The target was an antitoxin Xre/MbcA/ParS-like toxin-binding domain-containing protein from Pandoraea terrae.

Target sequence: MGANNRALTTKQPERISGLSGLIRQVQTMIEHSGNPDKFNAAQWVDQWIETPNPALGGIRPSALMDTVAGQALVSSVLSKMLSGAYA

Starting minibinder sequence: MSEKELKDLYKQLKLLEKFAKYVIKSTKKEIKRLKNSGEANSPKTKREIKRLQRLLKRRQQLLKRTERNMREVVRELKKLQ

In silico complex, binder last:
């Protein structure tokens, strides 16, 4: 019916889903610490995704968010950074 | 490292510091809440307190490393000025 509007390019739904996934990833870590009040995970991720990252060779994580493979790499870097498990 | 690269690294470390400080504070608060709850003696609650204590230790270590790295970046920036 109206399937051609928001999913017309497969990249936009994947990019939106990938960003939401990163926010959920941070929020989950906050929720595991107990009381998640007053931490704005969306704002934190927004700042992080636009900051060049040495683990990505100095590029911004946002530059990798158009592909599923890029999203997986970004998610892995985020997880290692926040858990303290650097290679 | 260039001045730009050092400033970008510092921004990353500040973000990590913000996250770590929040988790530490939140974890300490939840441990206290659970210890004061009516279910403090249940095996499930005791397991959760132990989990949170381990998380707290790891995040305190993360914060210590992060703050050490931030001081090093500041030192390197001063060398460029």
């Amino acid at each position: 019916m109206g399937a051609n509007n928001r999913a017309l390019t497969t990249k936009q739904p994947e990019r939106i889903s990938g960003l939401s996934g990163l926010i959920r990833q941070v929020q989950t870590m906050i929720e595991h610490s107990g009381n998640p009040d007053k931490f704005n995970a969306a704002q934190w991720v927004d700042q992080w995704i636009e900051t060049p990252n040495p683990a990505l060779g100095g590029i911004r994580p946002s530059a990798l968010m158009d592909t599923v493979a890029g999203q997986a790499l970004v998610s892995s870097v985020l997880s290692k950074m926040l858990s303290g498990a650097y290679a | 490292m260039s001045e730009k690269e050092l400033k970008d690294l510092y921004k990353q470390l500040k973000l990590l510091e913000k996250f770590a400080k929040y988790v530490i504070k939140s974890t300490k608060k939840e441990i206290k809440r659970l210890k004061n709850s009516g279910e403090a003696n249940s095996p499930k609650t005791k397991r959760e307190i132990k989990r949170l204590q381990r998380l707290l230790k790891r995040r305190q270590q993360l914060l210590k490393r992060t703050e050490r790295n931030m001081r090093e970046v500041v030192r390197e920036l001063k060398k460029l000025q």

All structures and binding effects described here were computed, and none was measured.

## Candidate 1: A20V+R59Q

In the starting design, which served as the first baseline, binder A20 made no steady target contact, while R59 in helix 2 hydrogen-bonded to the backbone of target L82. With A20V+R59Q in place, the binder was predicted to fall far below the baseline. V20 stayed out of contact, Q59 bonded to the backbone of target A85 instead, and binder L16 lost target L82. The helices may have shifted, though neither substitution could be singled out.

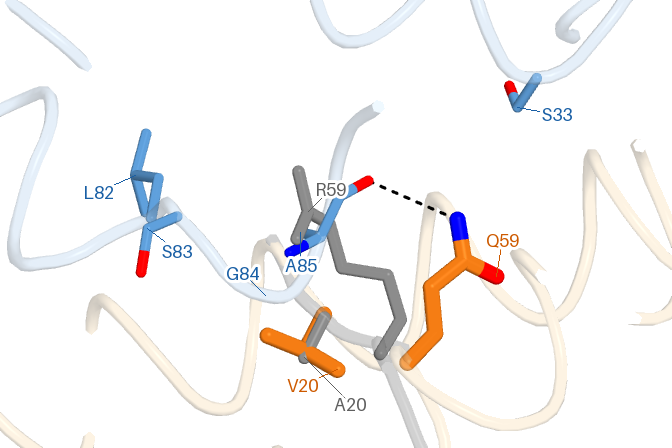
R59Q and A20V near target S33 and L82 to A85, with old side chains in gray, new ones in orange and target residues in blue. The close-ups each come from a single predicted structure, whose polar contacts are dashed; the text follows the consensus of the predictions, so the two can differ.

## Candidate 2: Y22K+L62Y

Binder Y22 lay against target I30 and the P36–F39 loop segment, forming two backbone hydrogen bonds, while L62 grazed target M81, L82 and G84. Y22K+L62Y left a much weaker predicted binder, which could not be placed reliably on the target. Lysine may have covered I30 and F39 poorly, or tyrosine may have crowded position 62.

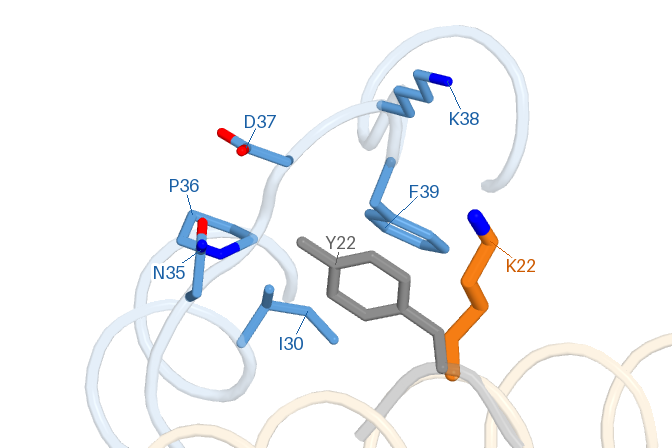
Y22K beside target I30 and N35 to F39.

## Candidate 3: R71E

Binder R71, in helix 2, had no lasting contact with the target. Against the baseline, R71E roughly tied on predicted affinity and was not kept. Glutamate also made no contact, which probably explained why the charge reversal mattered so little.

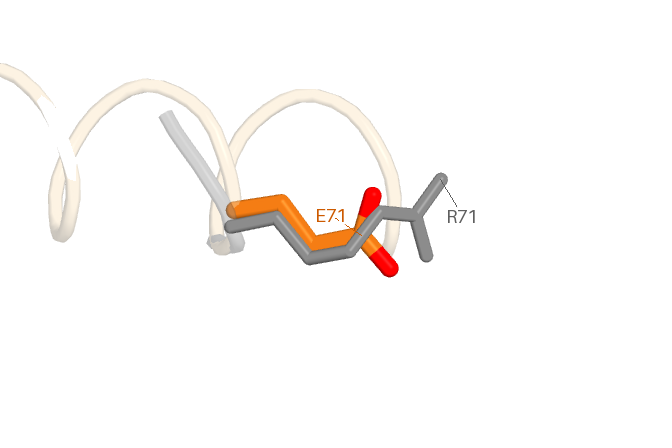
R71E, with no target residue close enough to be drawn.

## Candidate 4: F19Y

Binder F19, in helix 1, rested on target M29, W44 and L82. With F19Y in place, the binder appeared in the model to underperform the baseline. Tyrosine kept W44 and L82 but exchanged M29 for I30. Its hydroxyl gained no hydrogen bond, and placing it among nonpolar side chains probably carried a cost.

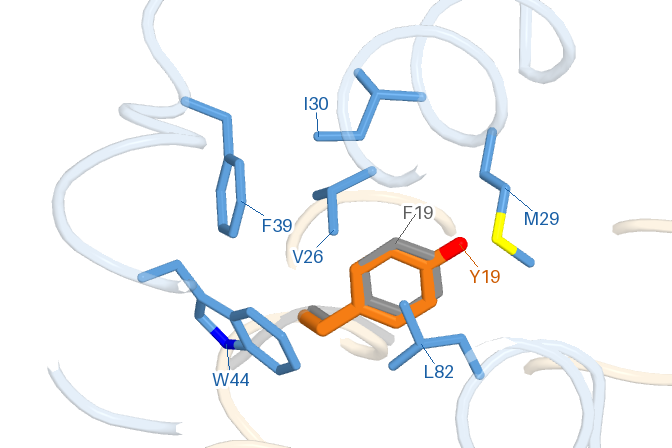
F19Y among target V26, M29, I30, F39, W44 and L82.

## Candidate 5: K18E+K21R

Binder K18 only brushed target F39 and W44, and K21 had no steady partner. K18E+K21R gave a stronger predicted binder and became the baseline. E18 settled against W44, while R21 remained out of contact. The new packing may have helped, as may a helix-stabilizing attraction between glutamate and arginine three residues apart, but their contributions were not separated.

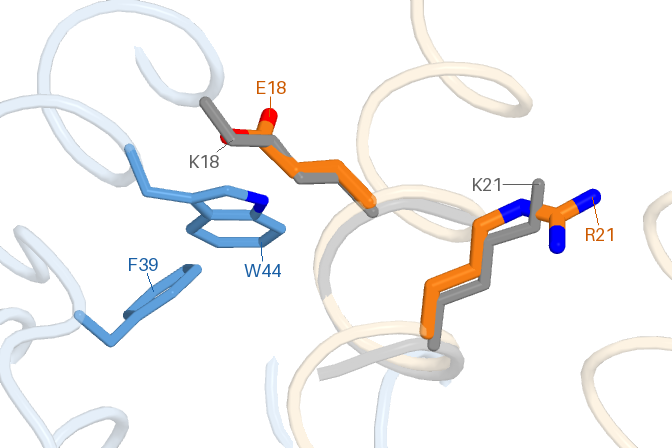
K18E and K21R near target F39 and W44.

## Candidate 6: E30P+L62F

Binder E30 rested against target G34, and L62 lay just within reach of target M81, L82 and G84. Against the baseline, E30P+L62F lost heavily on predicted affinity. F62 reached target G84 and A85, but P30 lost its contact, and binder S26 lost hydrogen bonds to target S33 and N35. Proline, which lacks a backbone amide hydrogen, may have distorted helix 1, although L62F could also have contributed.

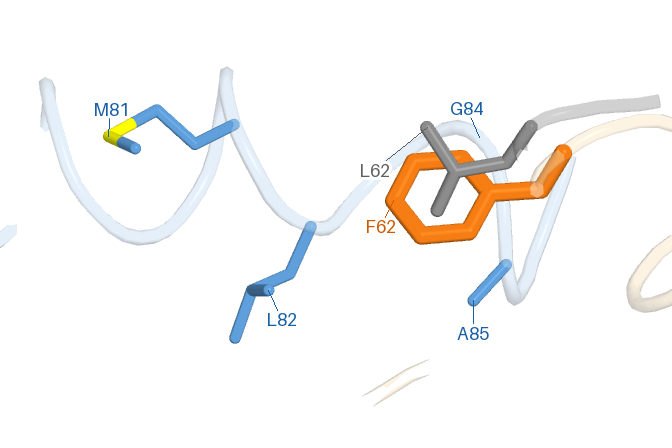
L62F beside target M81, L82, G84 and A85.

## Candidate 7: Q12E

Binder Q12 hydrogen-bonded to target W48 and N53 and to the backbone of T51 and P52. With Q12E in place, the binder was predicted to underperform the baseline. Glutamate retained the bonds to W48 and N53 and touched target M81, but lost both backbone bonds. The likely reason was that glutamine's amide both donates and accepts hydrogen bonds, whereas a carboxylate cannot donate to backbone carbonyls.

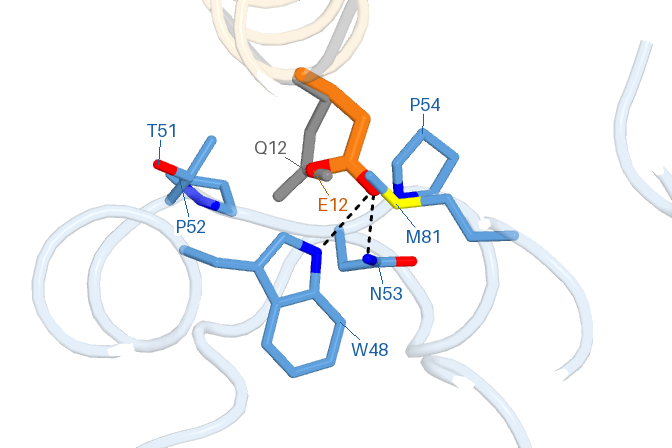
Q12E among target W48, T51 to P54 and M81.

## Candidate 8: T27S

Binder T27, in helix 1, made only glancing contact with target S33. T27S left a stronger predicted binder and was carried forward. S27 hydrogen-bonded to the backbone of S33, and binder V23 gained contact with target I30 and S33, although a few contacts elsewhere lapsed. Removing threonine's methyl group while keeping a hydroxyl may have let the helix sit closer to the target.

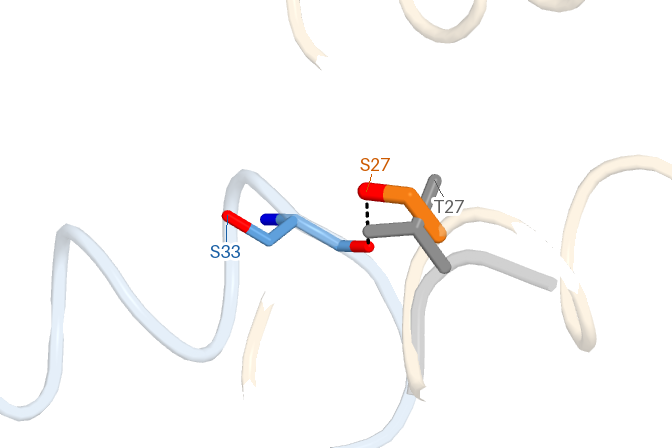
T27S beside target S33.

## Candidate 9: F19Q+R59T

Binder F19 covered target M29, W44 and L82, while R59 hydrogen-bonded to target S33 and the L82 backbone. Against the baseline, F19Q+R59T lost by a wide margin on predicted affinity, and no dependable bound arrangement emerged. A polar amide probably suited the hydrophobic patch poorly, and threonine may have been too short to replace arginine's bonds.

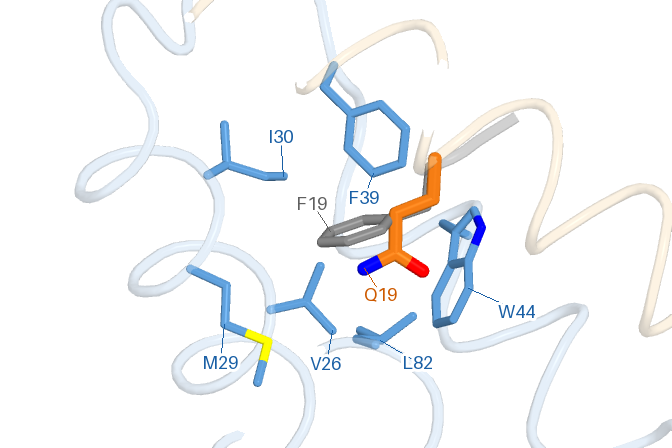
F19Q, laid onto the baseline's pose, among target V26, M29, I30, F39, W44 and L82.

## Candidate 10: R59Q+N69Q

Binder R59 bridged target S33 and the L82 backbone, whereas N69 made no steady contact. With R59Q+N69Q in place, the binder was predicted to outbind the baseline, which it replaced. Q59 kept only the L82 bond and Q69 stayed out of contact. Binder F19 gained target V26 and I30, while V23 lost its contacts. Better seating of F19, or glutamine's greater helix preference over asparagine, may have helped. This cast suspicion on A20V in candidate 1, although the backgrounds differed.

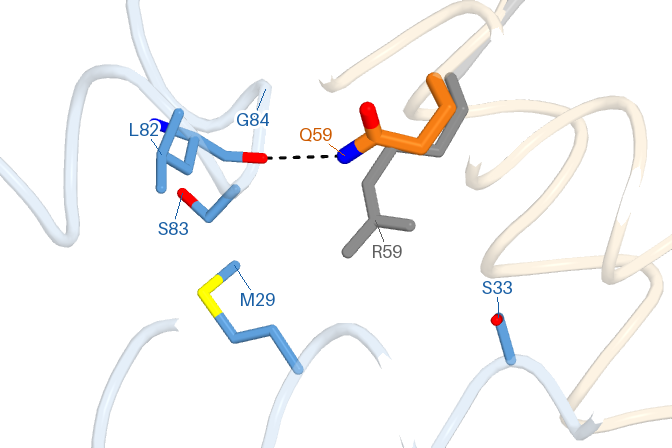
R59Q near target M29, S33, L82, S83 and G84.

## Candidate 11: Y22V+S27H

Binder Y22 now contacted target I30, K38 and F39 and bonded to the N35 and K38 backbone, while S27 only skimmed target S33. Y22V+S27H left an about equally good predicted binder and was not adopted. V22 retained I30 and F39 without the hydrogen bonds. H27 bonded to the S33 backbone, and binder K25 formed a salt bridge with target D37. These gains may have offset the loss of the ring and of several other contacts.

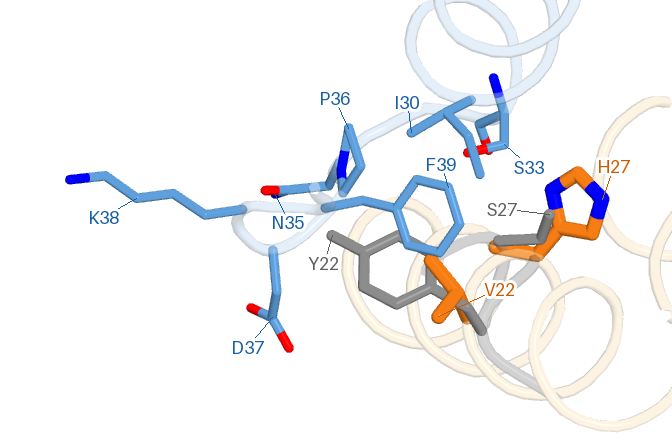
Y22V and S27H beside target I30, S33 and N35 to F39.

## Candidate 12: Y22D

Binder Y22, still in place, spanned target I30, F39 and the intervening loop. Against the baseline, Y22D lost on predicted affinity. Aspartate touched only F39, and binder S26 and K29 lost contacts with target N35. A short, charged side chain probably could not cover the nonpolar surface that both tyrosine and valine had reached, and it may have been repelled by target D37.

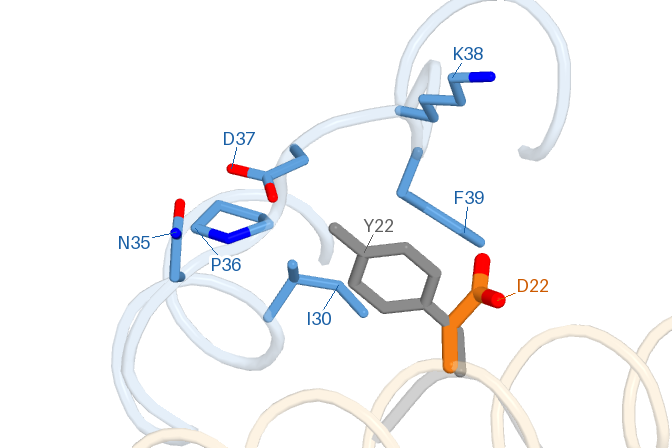
Y22D beside target I30 and N35 to F39.

## Candidate 13: F19M+S27A

Binder F19 sat among target V26, M29, I30, W44 and L82, and S27 lightly touched target S33. With F19M+S27A in place, the binder was predicted to fall well short of the baseline. M19 exchanged M29 for F39, and A27 still grazed S33. These modest changes did not explain so large a drop. Losing the rigid ring or the serine hydroxyl could have mattered.

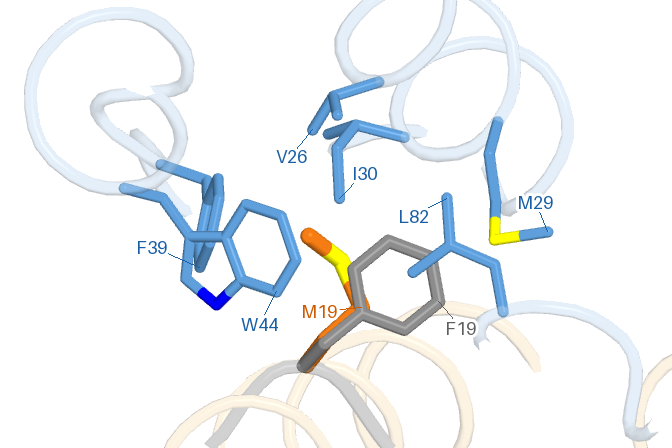
F19M among target V26, M29, I30, F39, W44 and L82.

## Candidate 14: E30P

Binder E30 lay against target G34, about one helical turn beyond binder S26. On its own, E30P left a far weaker predicted binder. P30 still touched G34, but S26 lost its packing on target S33 and hydrogen bonds involving S33 and N35. Proline probably disturbed the preceding turn, which could also have accounted for candidate 6 without any harm from L62F.

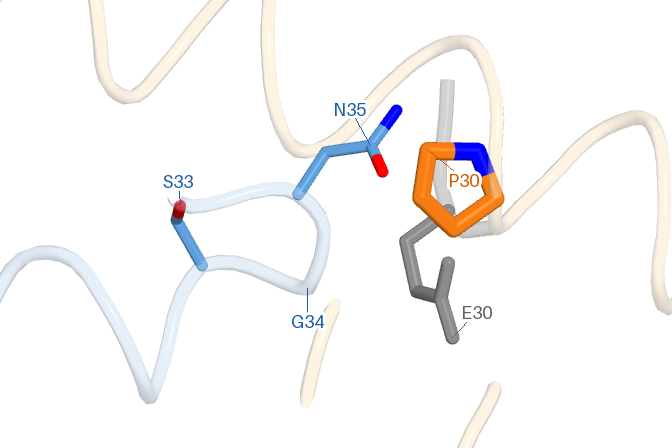
E30P beside target S33, G34 and N35.

## Candidate 15: K11R

Binder K11, in helix 1, leaned on target T51. Against the baseline, K11R approximately tied on predicted affinity and was set aside. Arginine made the same contact, suggesting that either long, basic side chain could serve.

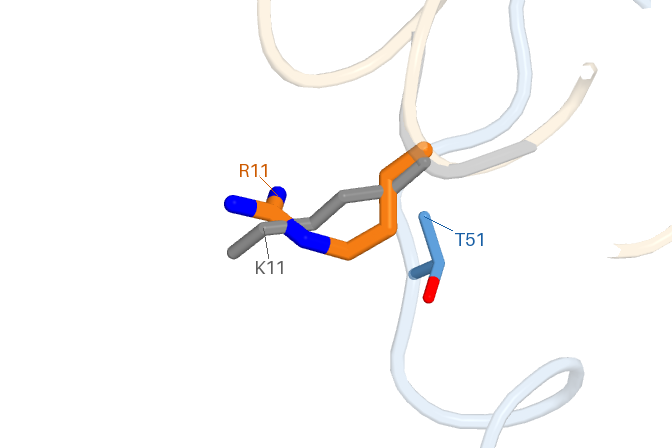
K11R beside target T51.

## Candidate 16: L9I

Binder L9, early in helix 1, touched target P54. With L9I in place, the binder was predicted to roughly match the baseline, which was retained. Isoleucine also reached P54, so this nonpolar contact seemed insensitive to where the side chain branched.

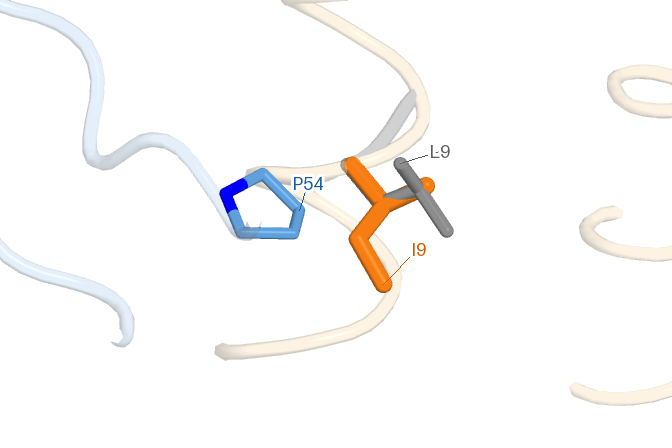
L9I beside target P54.

## Candidate 17: D8A+R65Q

Binder D8 rested on target P52, and R65 hydrogen-bonded to the backbone of target G84. D8A+R65Q left predicted binding about the same and was not kept. A8 still touched P52, while Q65 gave up the hydrogen bond and lay against target A87. Neither charge appeared essential, although opposing effects could have cancelled.

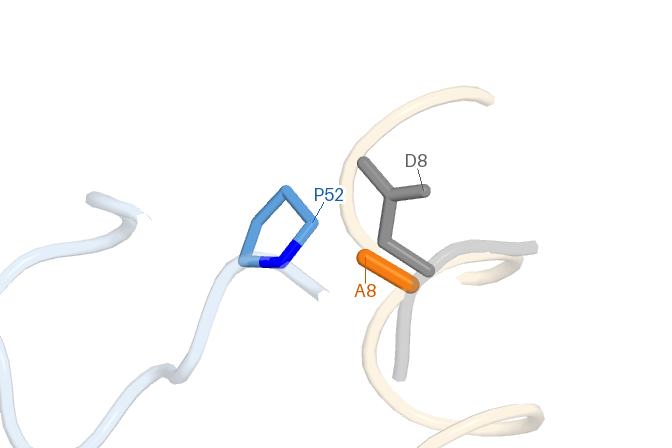
D8A beside target P52.

## What the predictions favored

The best design was candidate 10, which had accumulated K18E+K21R+T27S+R59Q+N69Q. It had a confidently modelled interface and was predicted to bind far better than the starting design.

Final sequence: MSEKELKDLYKQLKLLEEFARYVIKSSKKEIKRLKNSGEANSPKTKREIKRLQRLLKRQQQLLKRTERQMREVVRELKKLQ

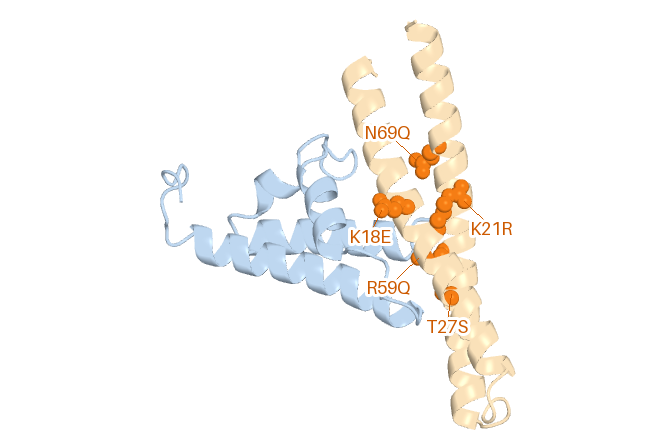
The final complex, with the target in pale blue, the binder in pale orange and side chains that differ from the start as orange spheres.

The predictions favored a hydrophobic centre on helix 1, with binder F19 against target V26, M29, I30, W44 and L82. Every candidate that replaced this phenylalanine fared worse, although only tyrosine was tested alone. Binder L15 and L16 extended the patch over target W44, W48 and L82 but were never varied.

On one side of this centre, position 12 favored glutamine, able to donate and accept hydrogen bonds around target W48, T51 and N53. On the other, position 22 favored a side chain that could cover target I30 and F39, either tyrosine or, alongside H27, valine. Serine was preferred to threonine at position 27, next to the S26 hydrogen bonds with target S33 and N35. In helix 2, glutamine at position 59 sufficed to reach the target L82 backbone. It came with Q69, just as E18 came with R21, so those benefits belonged to the pairs.

Binder positions 8, 9, 11, 65 and 71 tolerated the substitutions tried. The predictions argued against a negative charge at position 12 or 22, an added hydroxyl at position 19 and, most strongly among single substitutions, proline at position 30.